The target is a putative tail fiber protein of pyocin R2_PP from Methylobacterium, possibly a single domain of it. Its site combines a largely hydrophobic helical surface with neighbouring strands and loops, bordered by acidic residues.

Target sequence: MSDPLVITLTRPGLAACVRAQGDGLQAVVDRVAVGRGLNTAGTYGGYTPSKDATSLQNEVIRVPLISGSKLGAPGEARFRVLAEVPKTSSPAEYAIREVGFFLTDGTLLALWSDPTPGFVLASKTALSDVALSLDLVLDQIPTGSLTLTVLDPEIPEWAATIAELLATAARTFSADLAQEQRMCAHGIY

Starting minibinder, 66 residues in three helices: SFIYRLFRLAVRLIMQEYNRHKGRPQTSDEEIDYIVDELMRENGVDGEVSREEFKSILENFIEELQ

Modelled complex:
């Protein structure tokens, strides 16, 4: 099982978690943002995130977390979150090439992009909402220093089930494609 | 309903992944709602479902897409 996307913890995000711990509080993630990625001479692409980032390269929208479930041991910063980008939001169509997790104070905690040529996380259109199932897994922050605020607290147990189903779908569809390609390569129909 | 919203979210995520692998356009919300209605009707879901039933129904849906 491979994970082609790597979450990058920012230095400002780490500092926020350390300050919260020192105050006997928690840093709180309440938004996911999506963006178009790095614009190089009019062409958008993924990129290698900087640990010093304070923003996405080309943010389009920030949306609240629909749900989130805890992974791993208590206090670990390991969460699966669900978010949706509304089809009615502007612009009507674009490729999502970056994701950012934001704290309630507006700090960019962590971000996700990929410099691989042709990288697209998802495509937004005017015909459908875009759903995102994202794993926020952060090492190196103080234990218990991070939590989430979600719109729908009734979904937490279901978010884990939905994420598991998506992982199953990814494995199933990848296996089918590989078999189809082998059959085509040998002229089998 | 809460259960309908869960099915719709799951079906949307599954279809997004399927269409990515097939190189197809994303499924419209109208088509997503049709799929959800059919899944719920075919499996007798009218108000409540256990997490295990939910998972089983959607695992079968994933296999049917192949």
């Amino acid at each position: 099982m491979s994970d082609p996307l790597v979450i990058t913890l920012t230095r400002p995000g780490l500092a926020a978690c350390v300050r919260a711990q020192g105050d006997g509080l928690q840093a709180v993630v309440d938004r996911v943002a999506v963006g178009r990625g790095l614009n190089t001479a009019g062409t958008y692409g993924g990129y290698t995130p900087s640990k010093d980032a304070t923003s996405l390269q080309n943010e389009v929208i920030r949306v609240p977390l629909i749900s989130g479930s805890k992974l791993g041991a208590p206090g670990e910063a390991r969460f699966r979150v669900l978010a949706e980008v509304p089809k009615t939001s502007s612009p009507a169509e674009y490729a999502i090439r970056e994701v950012g997790f934001f704290l309630t104070d507006g700090t960019l905690l962590a971000l996700w992009s990929d410099p691989t040529p042709g990288f697209v996380l998802a495509s937004k259109t005017a015909l459908s909402d875009v759903a995102l199932s994202l794993d926020l897994v952060l090492d190196q922050i103080p234990t218990g220093s991070l939590t989430l605020t979600v719109l729908d607290p009734e979904i937490p147990e279901w978010a884990a089930t939905i994420a598991e189903l998506l992982a199953t779908a990814a494995r199933t569809f990848s296996a089918d494609l590989a078999q189809e390609q082998r059959m085509c390569a040998h002229g089998i129909y | 309903s809460f259960i309908y919203r869960l099915f719709r979210l799951a079906v949307r995520l599954i279809m997004q992944e399927y269409n990515r692998h097939k190189g197809r356009p994303q499924t419209s919300d109208e088509e997503i709602d049709y799929i959800v209605d059919e899944l719920m009707r075919e499996n007798g879901v009218d108000g409540e479902v256990s997490r295990e039933e939910f998972k089983s129904i959607l695992e079968n849906f994933i296999e049917e897409l192949q």

Every structure and outcome here comes from a model's prediction, not from an experiment. Each round mutates the best design so far, called the reference. Met1 and all residues numbered above 66 belong to the target; the others named are the binder's.

## Round 1: positions 22 and 29

Asparagine goes in place of Lys22, which pairs with Asp176 and Glu180, and lysine in place of Asp29, which pairs with Lys87. Following these mutations, predicted binding is greatly reduced, and the binder cannot be placed reliably. Removing salt bridges at two separate spots is a plausible cause.

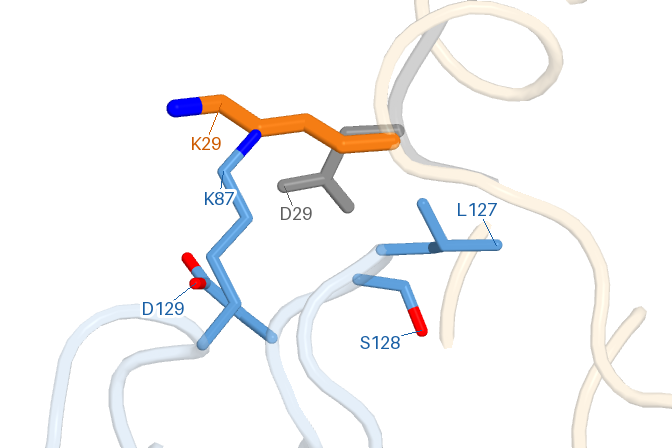
Lysine (orange) in place of Asp29 (gray), overlaid on the reference pose near target Lys87 and Asp129 (blue). Throughout, dashed lines are the polar contacts of just the one model drawn; the text follows the consensus of the predictions, so the two can differ.

## Round 2: positions 13 and 66

Asparagine in place of Leu13, which touches Ala131, Leu132 and Leu166, comes with phenylalanine in place of Gln66, which meets Thr172 and Asp176. As I read the prediction, this is a large loss for binding. No dependable pose emerges, perhaps because a polar amide suits Leu13's greasy surroundings poorly.

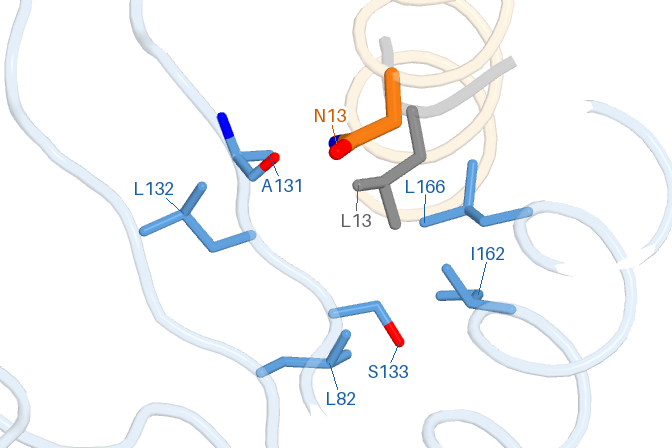
Asparagine in place of Leu13, with target Ala131, Leu132 and Leu166.

## Round 3: positions 5 and 54

This round puts asparagine in place of Arg5, Asp152's salt-bridge partner, and tryptophan in place of Phe54, which lies against Trp158, Thr161, Ile162 and Leu165. The pair may leave the binder about as potent as the reference, by prediction, and is not kept. Trp54 holds the same neighbours while Asn5 makes no lasting contact, suggesting that this bridge is dispensable.

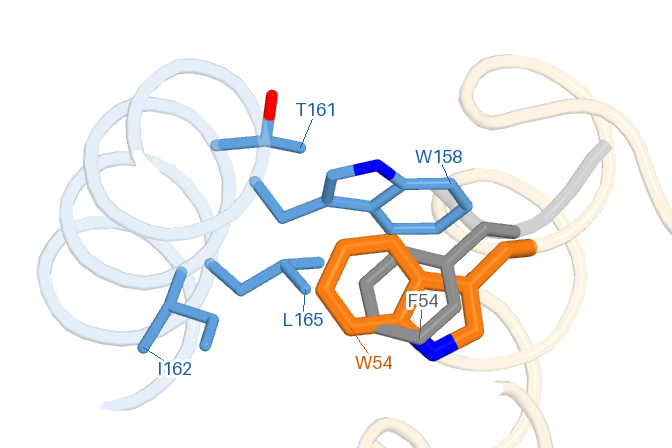
Tryptophan in place of Phe54, with target Trp158, Ile162 and Leu165.

## Round 4: positions 9, 16 and 18

The mutations are phenylalanine in place of Leu9 (touching Leu82, Glu84 and Ile162), lysine in place of Gln16 (hydrogen-bonded to Ala131's backbone) and threonine in place of Tyr18 (touching Phe173). Here they lower predicted binding sharply. The pose is uncertain, but losing the glutamine's bond and the tyrosine's aromatic packing could both contribute.

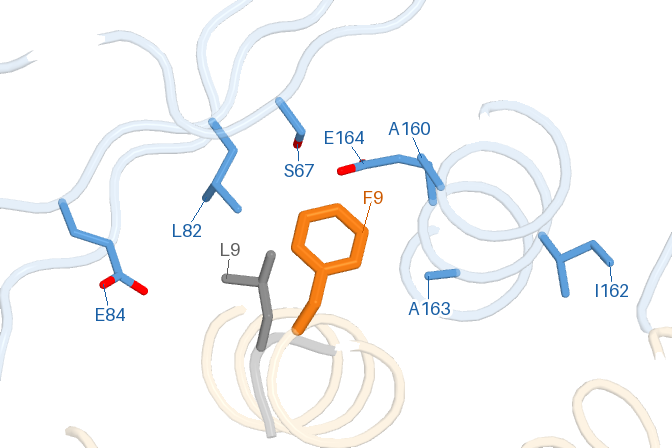
Phenylalanine in place of Leu9, with target Leu82, Glu84 and Ile162.

## Round 5: positions 5, 13 and 16

Aspartate goes in place of Arg5, which pairs with Asp152, and tryptophan in place of both Leu13 and Gln16, which contact Ala131. Adding these should make binding weaker, the model predicts. It finds no trustworthy pose; the bulky rings may crowd the target's strand, and Asp5 may repel Asp152.

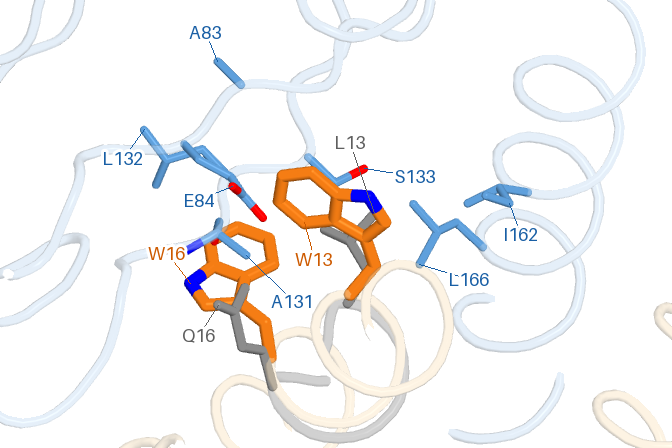
Tryptophans in place of Leu13 and Gln16, with target Ala131, Leu132 and Leu166.

## Round 6: positions 29 and 54

Asparagine stands in place of Asp29, which pairs with Lys87 but sits near the like-charged Asp129, and methionine in place of Phe54, on the patch around Trp158. Following this change, predicted binding is enhanced, and the variant becomes the reference. Asn29 gives up the salt bridge, keeps the backbone bonds and hydrogen-bonds to Asp129, while Met54 touches only Trp158. Relief of charge repulsion may explain the gain, though neither mutation is tested alone.

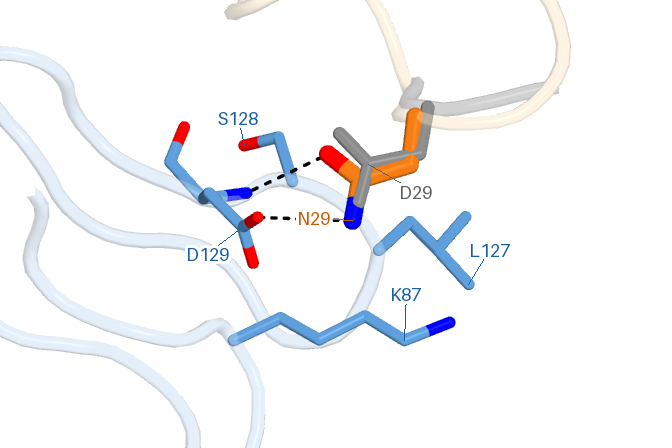
Asparagine in place of Asp29, with target Lys87, Leu127 and Asp129.

## Round 7: positions 16 and 55

Glycine in place of Gln16, which contacts Val130 and Ala131, accompanies methionine in place of Lys55, Glu164's salt-bridge partner. To my eye, the computed result is a major loss for binding. Gly16 loses hold of the strand, and Met55 retains packing on Thr161 and Leu165 without the bridge. Either loss could matter, and glycine may also loosen the helix.

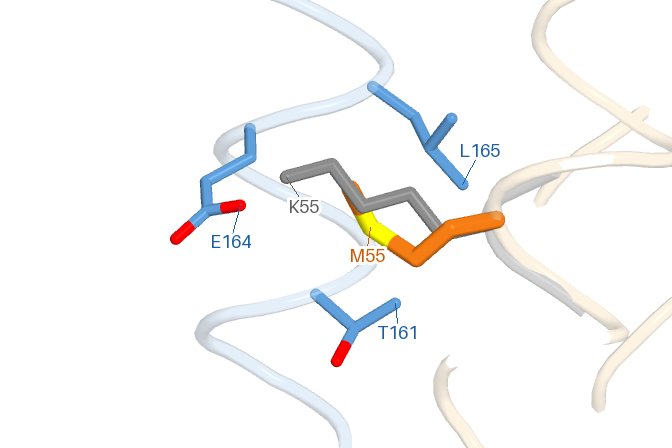
Methionine in place of Lys55, with target Thr161, Glu164 and Leu165.

## Round 8: positions 9 and 29

Phenylalanine goes in place of Leu9, beside Leu82, Glu84 and Ile162, and aspartate in place of Asn29, which bonds to Asp129. The model suggests this may render the binder less potent than the reference. Phe9 adds contacts with Ala83 and Ala131, while Asp29 recovers both the Lys87 bridge and the like-charge encounter with Asp129. That fits a preference for neutral asparagine, although the larger ring may share the blame.

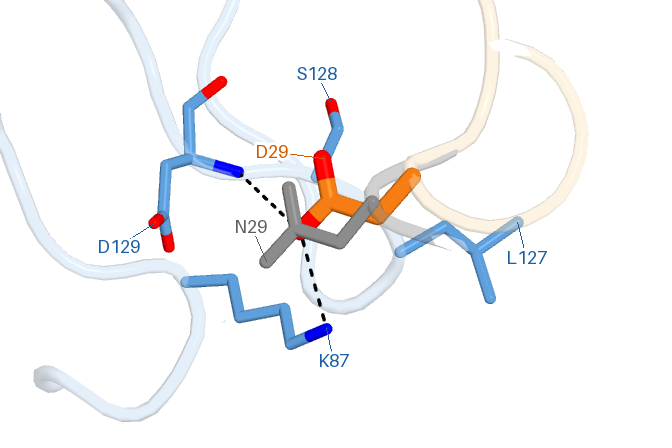
Aspartate in place of Asn29, with target Lys87 and Asp129.

## Round 9: positions 20, 22 and 49

This round tries glutamine in place of Arg20, which grazes Met1; arginine in place of Lys22, which bridges to Asp176 and Glu180; and leucine in place of Val49, which brushes Trp158. Here the mutations raise predicted binding, and all are carried forward. Their own contacts persist, so they do not explain the gain. Elsewhere, Leu9 picks up Ala131 and Glu17 picks up Leu166, hinting at a subtle reseating.

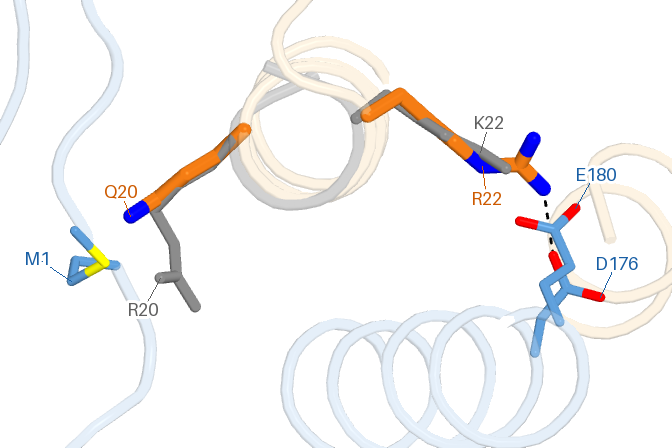
Arginine in place of Lys22 and glutamine in place of Arg20, with target Met1, Asp176 and Glu180.

## Round 10: positions 21 and 43

Lysine goes in place of His21, which touches Phe173 and hydrogen-bonds to Ser174, and histidine in place of Asn43, which has no regular target partner. Adding these is expected to make binding tighter, and both join the reference. Lys21 loses the hydrogen bond but lies along Phe173, Ser174 and now Leu177. Its longer chain may pack better, though His43, still off the interface, could help indirectly.

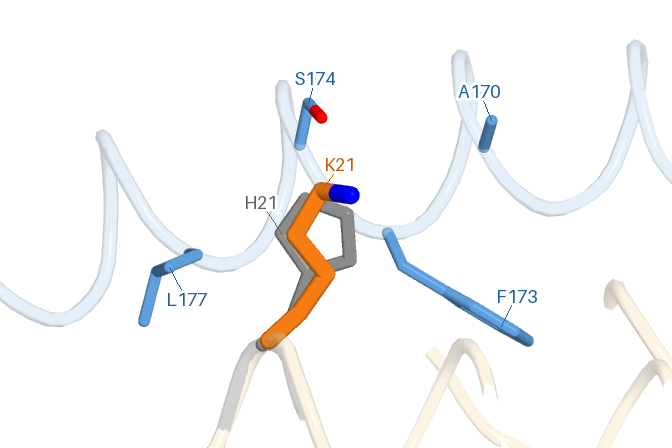
Lysine in place of His21, with target Phe173, Ser174 and Leu177.

## Round 11: positions 17 and 26

Valine in place of Glu17, which spans Leu166, Ala169, Ala170 and Phe173, comes with leucine in place of Gln26, which touches Thr125. Following these mutations, modelled binding is severely reduced. No pose is convincing; short, branched valine may lack glutamate's reach and suit the helix less well.

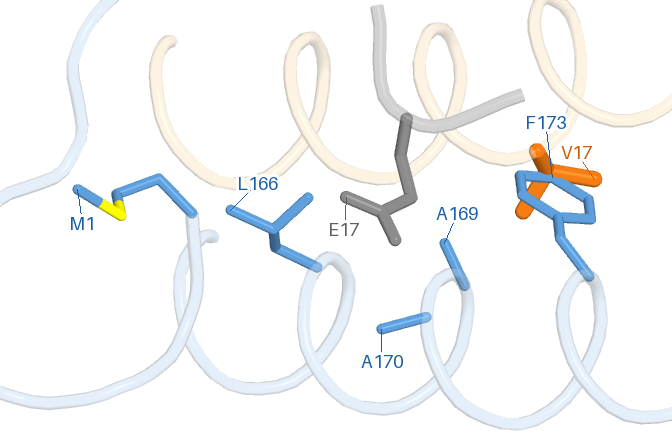
Valine in place of Glu17, overlaid on the reference pose near target Leu166, Ala170 and Phe173.

## Round 12: positions 6, 10 and 27

The mutations are tryptophan in place of Leu6 (against Ile155, Trp158 and Ile162), methionine in place of Ala10 (against Ile162) and asparagine in place of Thr27 (skimming Ser128). The way I see it, they are a heavy predicted loss for binding. Trp6 bonds to Asp152 and Met10 reaches Leu165 and Leu166, but Leu13 and Gln16 lose some strand contacts. The added bulk may prop the helix away.

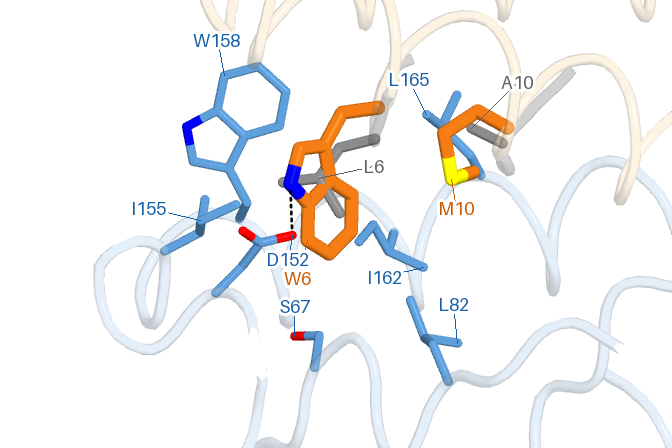
Tryptophan in place of Leu6 and methionine in place of Ala10, with target Asp152, Trp158 and Ile162.

## Round 13: positions 2, 16 and 49

Glutamine goes in place of Phe2 (touching Asp152 and Ile155), alanine in place of Gln16 (bonded to Ala131) and methionine in place of Leu49 (grazing Trp158). By prediction, these may render the binder far less potent than the reference. Gln2 keeps only Asp152, and Ala16 falls short of the strand. Since alanine favors helices, the loss may reflect missing contacts more than a loosened fold.

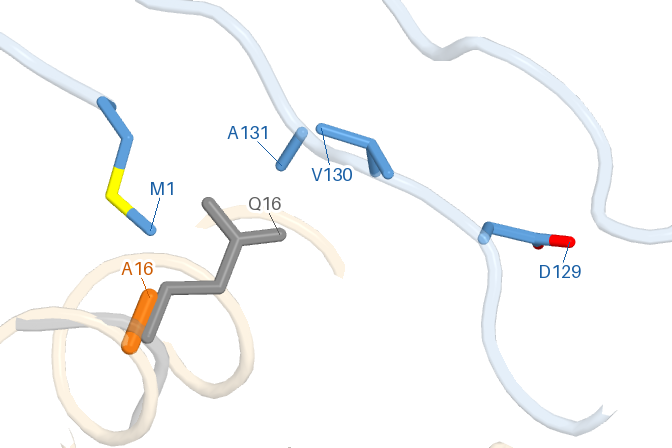
Alanine in place of Gln16, with target Val130 and Ala131.

## Round 14: positions 8 and 13

Asparagine stands in place of Arg8, which lacks a stable target contact, and aspartate in place of Leu13, nestled among Ala131, Leu132, Ser133 and Leu166. Here the pair lowers computed binding steeply, leaving the pose unresolved. Burying a charge at position 13 is the likely cost, consistent with round 2.

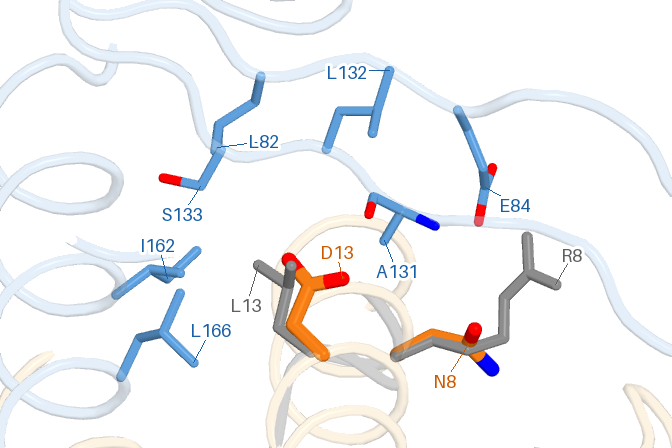
Aspartate in place of Leu13 and asparagine in place of Arg8, overlaid on the reference pose near target Leu132 and Leu166.

## Round 15: positions 2, 16 and 54

This round puts isoleucine in place of Phe2 (on Asp152 and Ile155), leucine in place of Gln16 (on Val130 and Ala131) and tyrosine in place of Met54 (on Trp158, Thr161 and Ile162). Adding these should make binding much weaker in the model. The binder docks differently, with Ile2 reaching Glu154, Leu16 Ser133 and Tyr54 Ala159. Leucine cannot supply glutamine's hydrogen bond, which may help fix the pose.

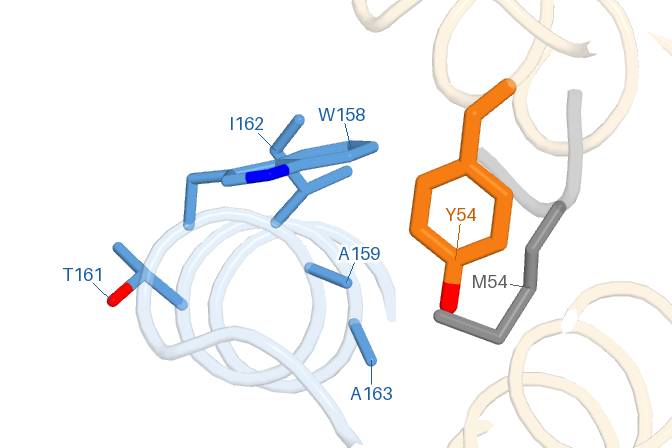
Tyrosine in place of Met54, with target Trp158, Ala159 and Ile162.

## Round 16: positions 6, 26 and 65

Lysine goes in place of Leu6 (touching Ile155, Trp158 and Ile162), histidine in place of Gln26 (touching Thr125) and methionine in place of Leu65 (touching Phe173). Following these mutations, predicted binding is much reduced. His26 and Met65 keep those partners, whereas Lys6 meets Asp152 and loses both isoleucines. Lost hydrophobic packing seems the likeliest cause.

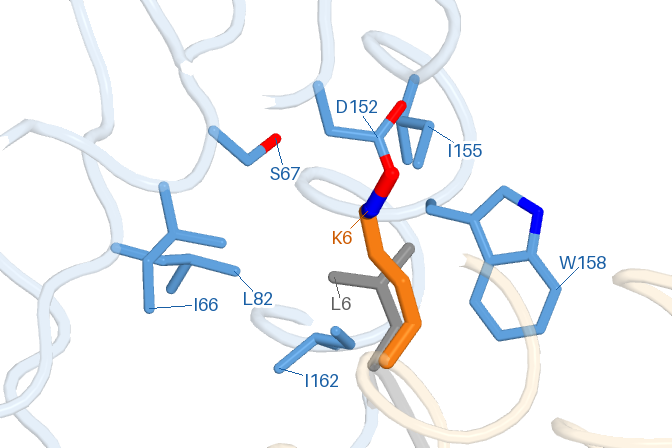
Lysine in place of Leu6, with target Asp152, Ile155, Trp158 and Ile162.

## Round 17: positions 10, 17 and 51

The mutations are arginine in place of Ala10 (against Ile162), aspartate in place of Glu17 (between Leu166 and Phe173) and methionine in place of Arg51 (hydrogen-bonded to Thr161). I take the prediction as a large loss for binding. The pose shifts: Arg10 pairs with Glu164, Asp17 disengages and Met51 only brushes Ala159. Arginine probably cannot fit alanine's space, though the other lost contacts may matter too.

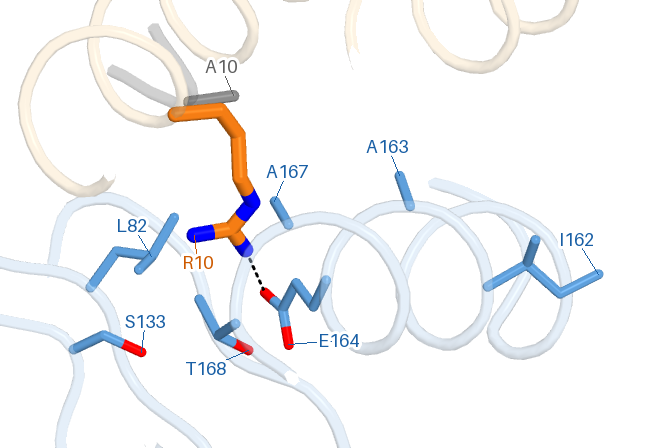
Arginine in place of Ala10, with target Leu82, Ile162 and Glu164.

## The resulting design and its interface

The best design is the reference from round 10, predicted to bind far better than the start. It carries Gln20, Lys21, Arg22, Asn29, His43, Leu49 and Met54.

Final sequence: SFIYRLFRLAVRLIMQEYNQKRGRPQTSNEEIDYIVDELMREHGVDGELSREEMKSILENFIEELQ

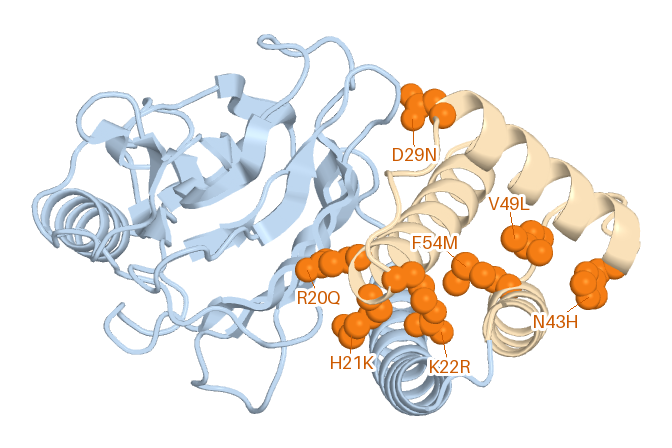
The final complex, with the target pale blue, the binder pale orange and side chains that differ from the start as orange spheres.

With the caveat that mutations always come in groups, the predictions favor a first helix with closely fitting hydrophobic side chains: Leu6 and small Ala10 against Ile162, and Leu9 and Leu13 against the target's strands. They also favor Gln16 for its bond to Ala131's backbone, and long side chains at 17 and 21 beside Phe173.

At the acidic edges, they favor neutral Asn29 by Asp129 and positive charges at 22, facing Asp176 and Glu180, and probably at 55, facing Glu164. The third helix covers the target's helical surface with Met54, Leu58 and Ile62, and position 54 appears to accept several hydrophobic shapes. The changes to avoid, as modelled, are polar or very large residues at 13, bulk or charge at 6 and 10, shorter side chains at 17, and loss of the glutamine at 16.